The target was the DUF3055 domain-containing protein from Nosocomiicoccus.

Target sequence: MLKHYLYDDNETPNARYVGFAGDFGRYDLAIIQTSKFFGKSLVLNMQNNTFSIVGTDDLNEPGYIAHALQFSDDQADEVIEFLKDIISPGWFMDY

Starting minibinder sequence: ETLVQSIKRQAKHMMIREALDVSETFLPVIEQAIAEGNEEPGWTEEDVRELREFIRELKAKLN

Folding the sequences together gives this model.
Amino acid sequence: MLKHYLYDDNETPNARYVGFAGDFGRYDLAIIQTSKFFGKSLVLNMQNNTFSIVGTDDLNEPGYIAHALQFSDDQADEVIEFLKDIISPGWFMDY
Amino acid sequence: ETLVQSIKRQAKHMMIREALDVSETFLPVIEQAIAEGNEEPGWTEEDVRELREFIRELKAKLN
Repeated sequence: MLKHYLYDDNETPNARYVGFAGDFGRYDLAIIQTSKFFGKSLVLNMQNNTFSIVGTDDLNEPGYIAHALQFSDDQADEVIEFLKDIISPGWFMDY
Repeated sequence: ETLVQSIKRQAKHMMIREALDVSETFLPVIEQAIAEGNEEPGWTEEDVRELREFIRELKAKLN
């Protein structure tokens, strides 16, 4: 069969399912990494099916996580601290 | 083509490509979770069928 691609970067996404509890609630997240989002991860709030493509800049933007994933400000702070350890260029680049 | 017309056309294509990228990222994840019997997300075969149809629709819009 003939191929017309100069590039074909077809990766299987890496999904991580995490459930944890904090002072302000329980969190159930799916964190999906793929090269398609360059340095960012697709983060799904499994409790309400909201999602966003999240990078380190988004974690530092006031109100972004609370709005995008429908958390209270206090809940978002807990989720942000967790995500900072997950959404790092070093972790992504280990692949 | 005017600049405004170009902006409209390219913005539409960019929105469709982003929706397709998101959809094609979720699909294999959902399929794998169902195949492995992982009930944590609550995904079903109906979700897969609906997402595949949406992907087909998005691809048709890109021509």

All structures and effects on binding described here were computed by a prediction model, and none was measured in a laboratory.

The first design carried W43F, and its predicted binding was equivalent to that of the starting sequence. The substitution put a smaller aromatic ring in a binder loop. Neither version could be placed on the target with confidence, so there were no contacts to compare, and the starting sequence remained the incumbent, the best design so far.

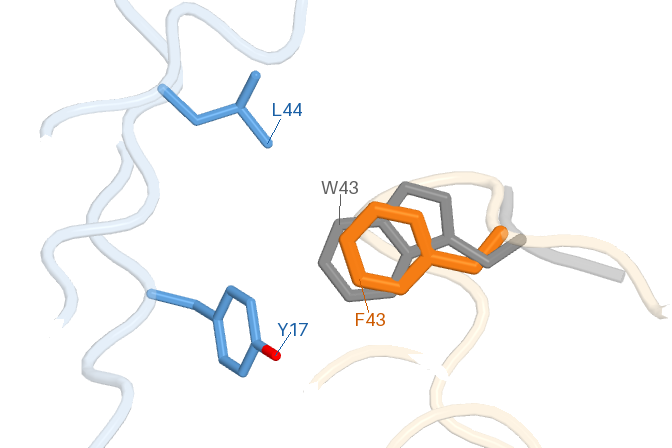
W43F beside target Tyr17 and Leu44, with the old side chain in gray, the new one in orange and target residues in blue. These views use one predicted model apiece and draw its polar contacts as dashes; only those that persist from model to model count as bonds in the text.

Together, N38L and E40Y strengthened predicted binding to the target. The binder now adopted a defined pose, in which both new loop residues packed on Tyr17, in a target strand. An exposed aromatic ring probably suited leucine and tyrosine better than polar asparagine and charged glutamate, although the share of each substitution could not be separated. This design became the incumbent.

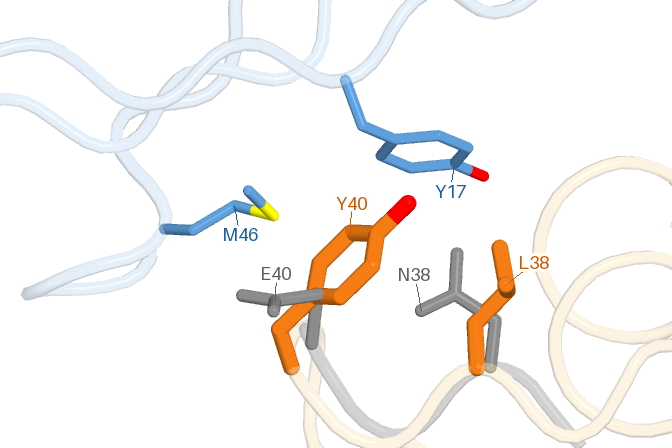
N38L and E40Y with target Tyr17 and Met46.

The pair E18A and L38E was predicted to reduce affinity sharply relative to the incumbent. Glu18, in the binder's second helix, had only grazed target Ile53, while Leu38 had rested on target Tyr17; the variant had no reliable pose. A carboxylate may have been a poor replacement for leucine beside the ring, but a cost from shortening residue 18 could not be excluded. Both were discarded.

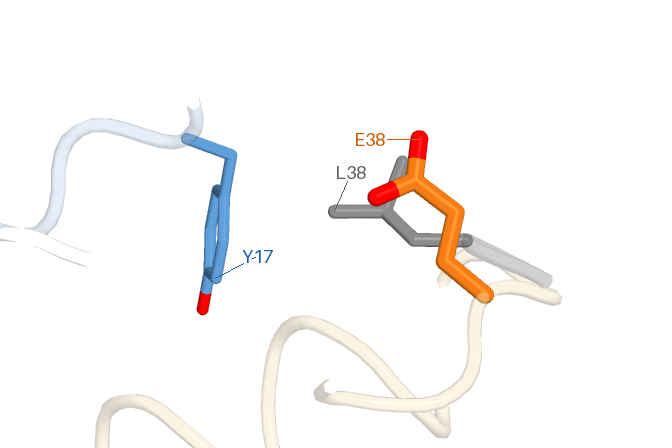
L38E near target Tyr17, with the variant laid onto the earlier design's pose.

With Y40K and P41M, the modelled hold on the target was far looser than the incumbent's. Binder Tyr40 had packed on target Tyr17, and Pro41 on both Tyr17 and Met46, but the altered binder could not be positioned with confidence. Exchanging an aromatic ring for a charge and removing proline's backbone constraint could each have unsettled this loop, which was left as it had been.

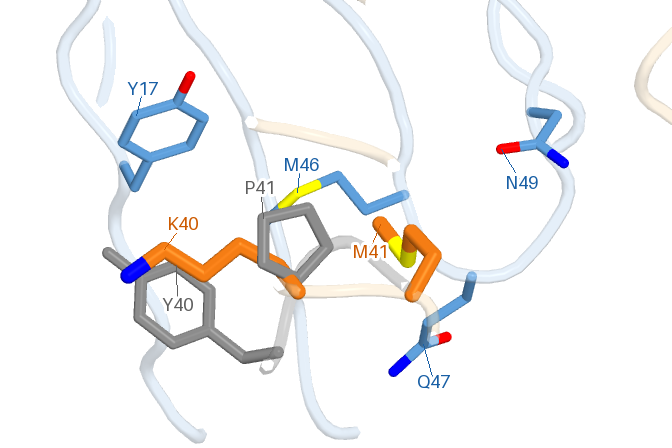
Y40K and P41M near target Tyr17, Met46, Gln47 and Asn49, with the variant laid onto the earlier design's pose.

Predicted binding for E18F was weaker than for the incumbent. The binder's glutamate had made only glancing contact with target Ile53, and phenylalanine left the pose uncertain. A nearby hydrophobic residue was evidently no guarantee that a large ring would fit at this edge of the site.

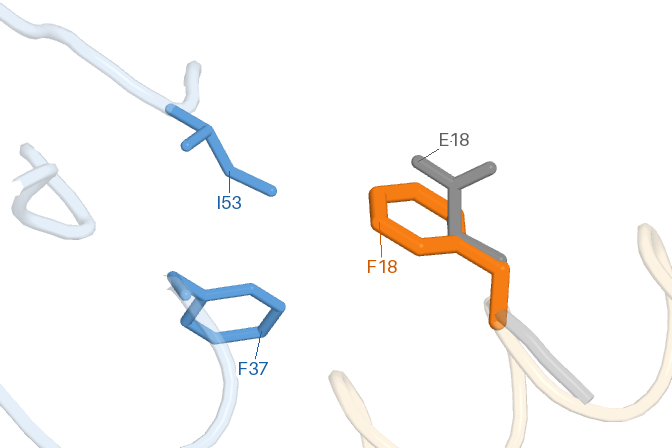
E18F with target Phe37 and Ile53.

Combining F26M with L38A weakened computed binding, and no dependable pose remained. Phe26, in the binder's second helix, had lain against Ile32, Leu42 and Phe51 on the target's strands. Flexible methionine may have covered this hydrophobic patch less well than a rigid ring, but alanine also removed the side chain that had reached target Tyr17, so the cause was ambiguous. The incumbent was retained.

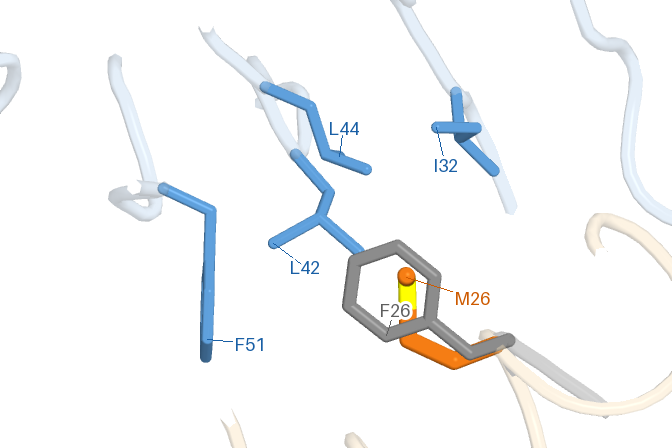
F26M with target Ile32, Leu42, Leu44 and Phe51.

V29L was predicted to lower affinity relative to the incumbent. Val29, in the binder's second helix, had packed on target Pro13, Ala15 and Ile32, whereas the leucine variant found no trustworthy placement. Both side chains are hydrophobic, which suggested that the difficulty lay in leucine's greater length or different branching.

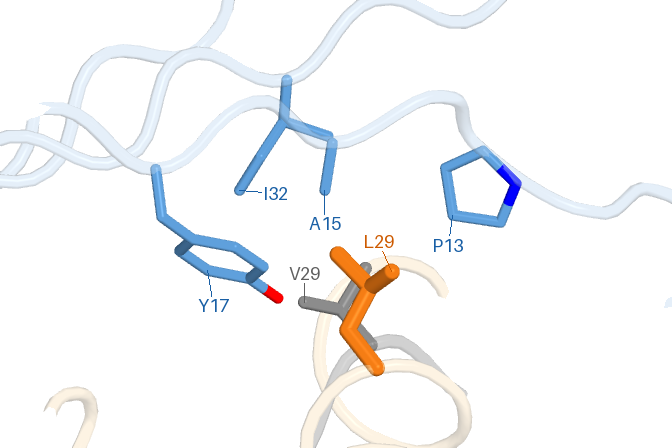
V29L with target Pro13, Ala15, Tyr17 and Ile32.

The design bearing P28E and L38K had a looser predicted grip than the incumbent. Binder Pro28 had packed on target Pro13 and Leu38 on target Tyr17, and the pose became uncertain once both were replaced. Each substitution brought a charge to a largely nonpolar contact, a plausible liability, though neither was tested alone. Neither was kept.

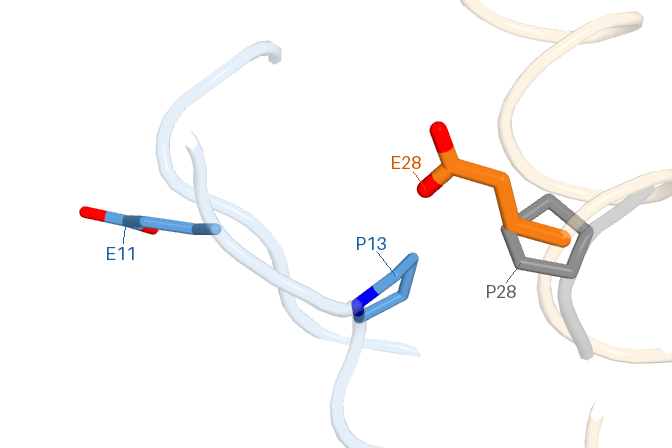
P28E with target Glu11 and Pro13.

Q10N gave far stronger predicted binding than the incumbent. Gln10, in the binder's first helix, had made no consistent target contact, whereas the shorter asparagine packed on target Phe51. The binder's N-terminal end also engaged: Glu1 formed a backbone hydrogen bond to target Asn49, and Leu3 packed on target Leu44 and Asn49, although Pro41 lost its contact with target Tyr17. Removing one methylene group may have let the helix settle against the target's strands, which would explain so large an effect from so modest a change. This design became the incumbent.

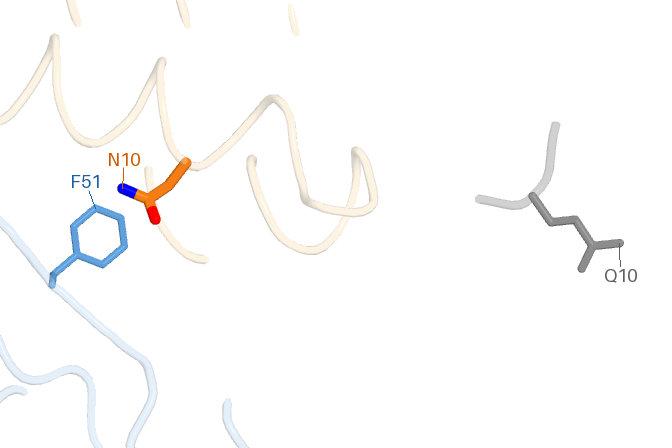
Q10N with target Phe51, the old binder laid onto the new pose.

E18Q left modelled binding essentially unchanged. The faint contact between binder Glu18 and target Ile53 gave way to no steady contact at all, suggesting that neither this contact nor the negative charge contributed much. The incumbent stood.

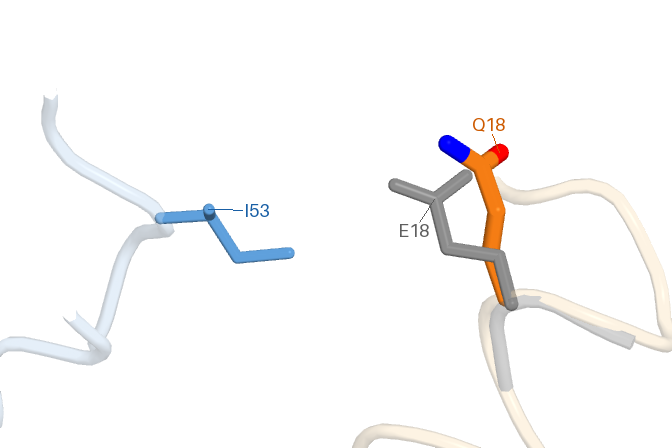
E18Q with target Ile53.

W43F, now made in a binder with a defined pose, was predicted to enhance affinity over the incumbent. Phenylalanine packed on target Tyr17, Leu44 and Met46, just as tryptophan had. Elsewhere, binder Tyr40 gained packing on Tyr17, while binder Met14 lost its contact with target Phe51. The smaller ring may have let the loop sit more comfortably, a benefit that perhaps could not show in the poorly placed starting sequence. The substitution was carried forward.

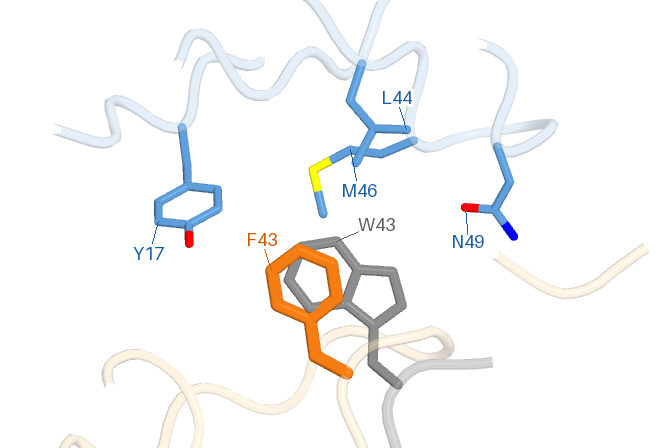
W43F with target Tyr17, Leu44, Met46 and Asn49.

Judged against this new incumbent, the P28A variant's computed hold was firmer. Alanine packed on target Pro13 as proline had, and binder Leu38 lost its contact with target Tyr17, so the contacts did not explain the gain. Proline within a helix cannot donate a backbone hydrogen bond, and alanine may have regularized the second helix while keeping the contact small and nonpolar. This design became the incumbent.

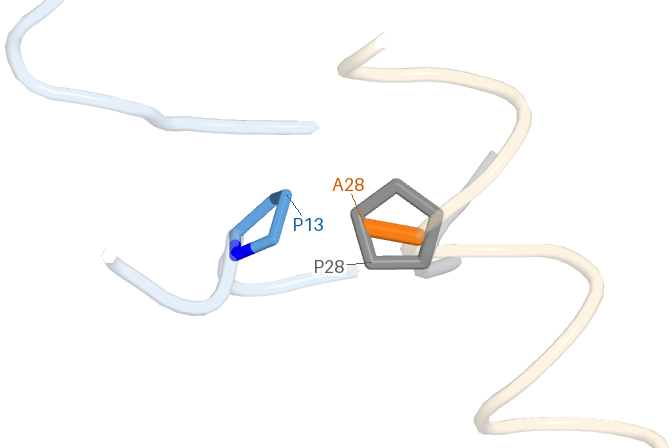
P28A with target Pro13.

E18Q was tried again in this background, and predicted binding was equivalent to the incumbent's. Glutamine now packed on target Ile53, which glutamate had only brushed, but the closer contact brought no evident benefit and Glu18 was retained.

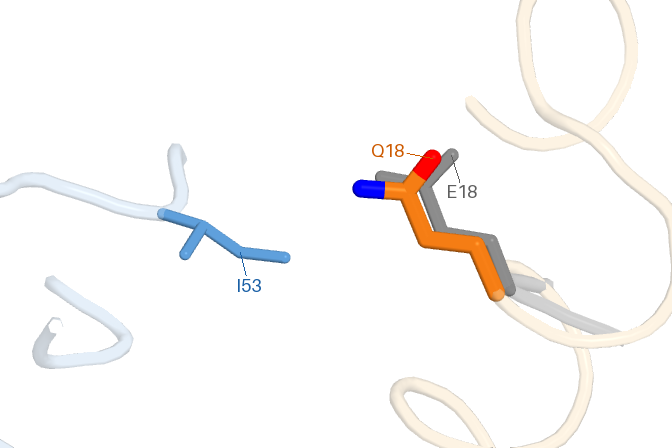
E18Q with target Ile53.

Adding I16T alongside E18Q also left predicted binding about where it was. Residue 16, in the binder's second helix, made no lasting target contact as either isoleucine or threonine, and residue 18 skimmed target Ile53 in both designs. Both positions appeared peripheral, and the incumbent was unchanged.

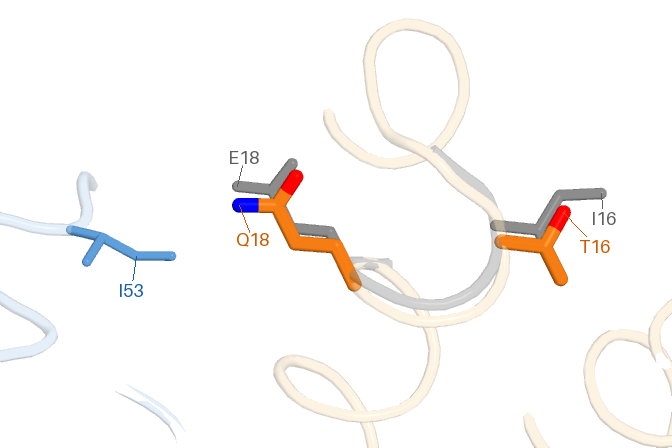
I16T and E18Q with target Ile53.

V29L, retested against the current incumbent, was again predicted to reduce affinity. This time the pose survived: leucine kept target Pro13 and Ile32 but exchanged Ala15 for Tyr17, and binder Phe26 lost its packing on Ile32. The longer side chain seemed to fit valine's place poorly and to disturb its neighbor, consistent with the earlier result. Valine stayed.

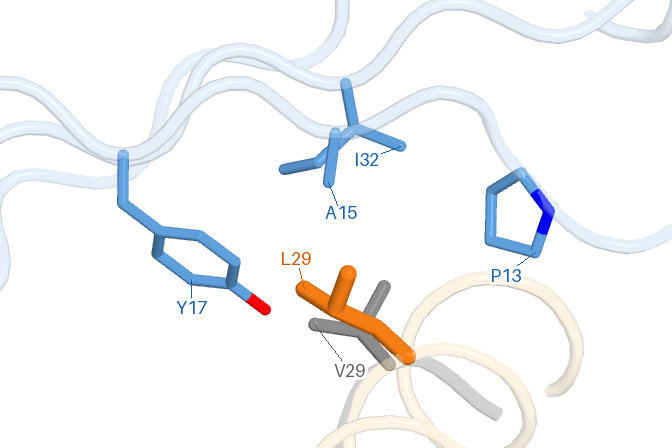
V29L with target Pro13, Ala15, Tyr17 and Ile32.

With F43M, the modelled hold was neither firmer nor looser than the incumbent's. Binder Phe43 had packed on target Tyr17 and Leu44, whereas methionine made only light contact with these and with Met46. An aromatic ring thus seemed dispensable here, but methionine offered no advantage and was not adopted.

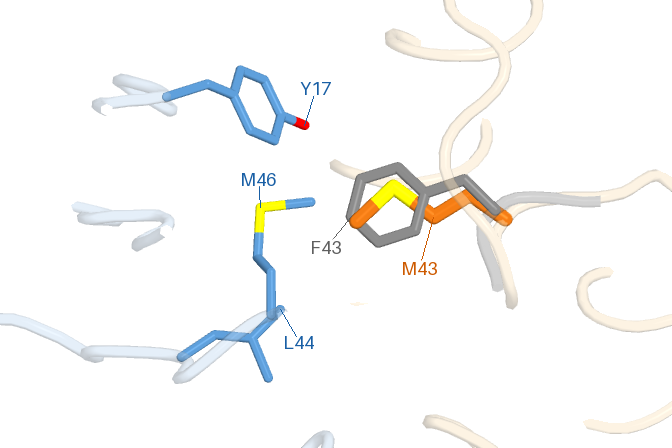
F43M with target Tyr17, Leu44 and Met46.

T25V was on a par with the incumbent in predicted binding. Thr25, in the binder's second helix, had packed on target Pro13; the similarly sized valine also reached target Thr34 and Phe37, and binder Leu38 regained its contact with target Tyr17. The broader packing did not translate into a better design, so threonine was kept.

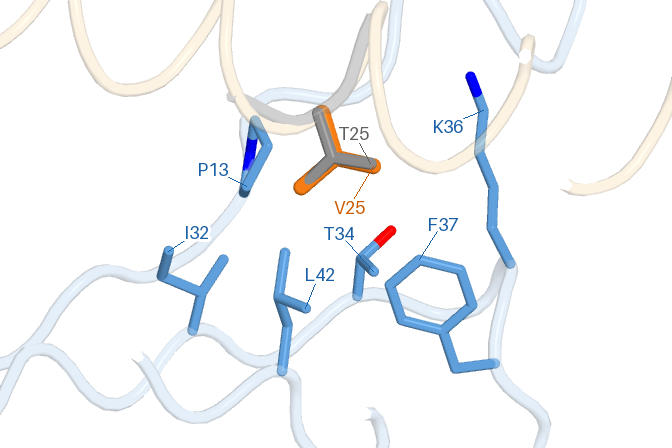
T25V with target Pro13, Ile32, Thr34, Lys36, Phe37 and Leu42.

L3A greatly weakened predicted binding to the target. Leu3, in the binder's first helix, had packed on target Leu44 and Asn49, and cutting it back to a methyl group left no credible pose. The leucine probably anchored this end of the helix, and it was retained.

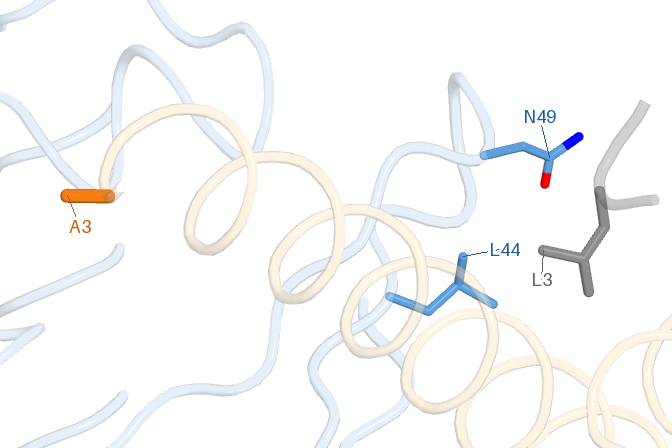
L3A near target Leu44 and Asn49, with the variant laid onto the earlier design's pose.

H13D was predicted to reduce affinity severely compared with the incumbent. His13, in the binder's first helix, had no stable contact with the target, yet the aspartate variant could not be docked with confidence. Lost contacts therefore offered no explanation. Aspartate is a poor helix former and is disfavored toward a helix's C-terminal end, so it may have disturbed the binder's own fold. It was discarded.

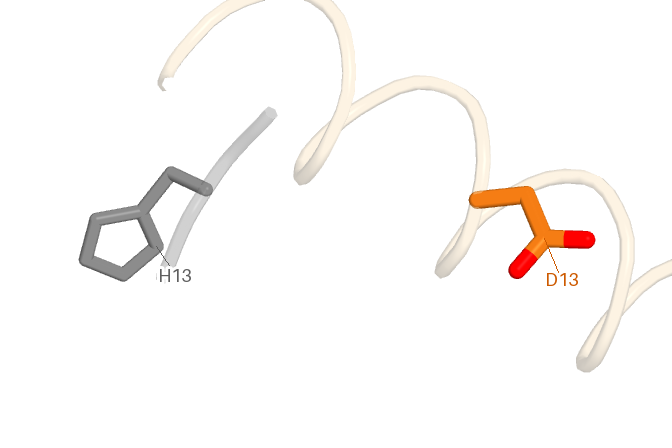
H13D, with the variant laid onto the earlier design's pose and no target residue close enough to be drawn.

The best design overall was the one obtained with P28A, carrying Q10N, P28A, N38L, E40Y and W43F. Its predicted binding was far better than that of the starting sequence, and its interface was modelled with confidence.

Final sequence: ETLVQSIKRNAKHMMIREALDVSETFLAVIEQAIAEGLEYPGFTEEDVRELREFIRELKAKLN

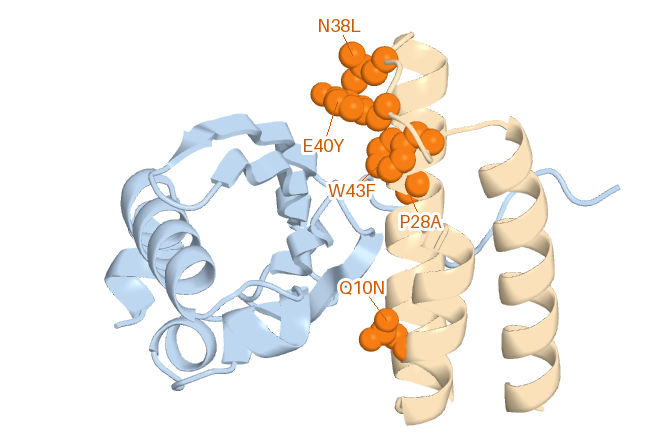
The final complex, with the target in pale blue, the binder in pale orange and the side chains that differ from the start as orange spheres.

The predictions favored a binder that covered the target's hydrophobic strand surface with closely sized side chains. In the first helix, this meant leucine at position 3 against target Leu44 and Asn49, and asparagine rather than glutamine at 10, which joined Ile7 and, in the final model, the nearby Met14 on target Phe51. In the second helix, Phe26 covered target Ile32, Leu42, Leu44 and Phe51, while Val22 met target Phe37 and Phe51. Small side chains suited the region around target Pro13: threonine or valine at 25, alanine at 28 and valine at 29. The binder loop was best served by tyrosine at 40 and phenylalanine or methionine at 43 against target Tyr17; Leu38 arrived with Tyr40, but its own contact came and went. Polar contacts completed the modelled interface, with hydrogen bonds from binder Glu1 and Ser6 to target Asn49 and a salt bridge from binder Glu24 to target Lys36, though none was probed by substitution.

The predictions argued against shortening Leu3, lengthening Val29, or placing phenylalanine at 18 or aspartate at 13. Charges at 28, 38 and 40 and methionine at 26 or 41 were also suspect, but appeared only in paired substitutions. Extra contacts at 18 and 25 brought no predicted gain, so fit and helix integrity seemed to matter more than simply touching more of the target.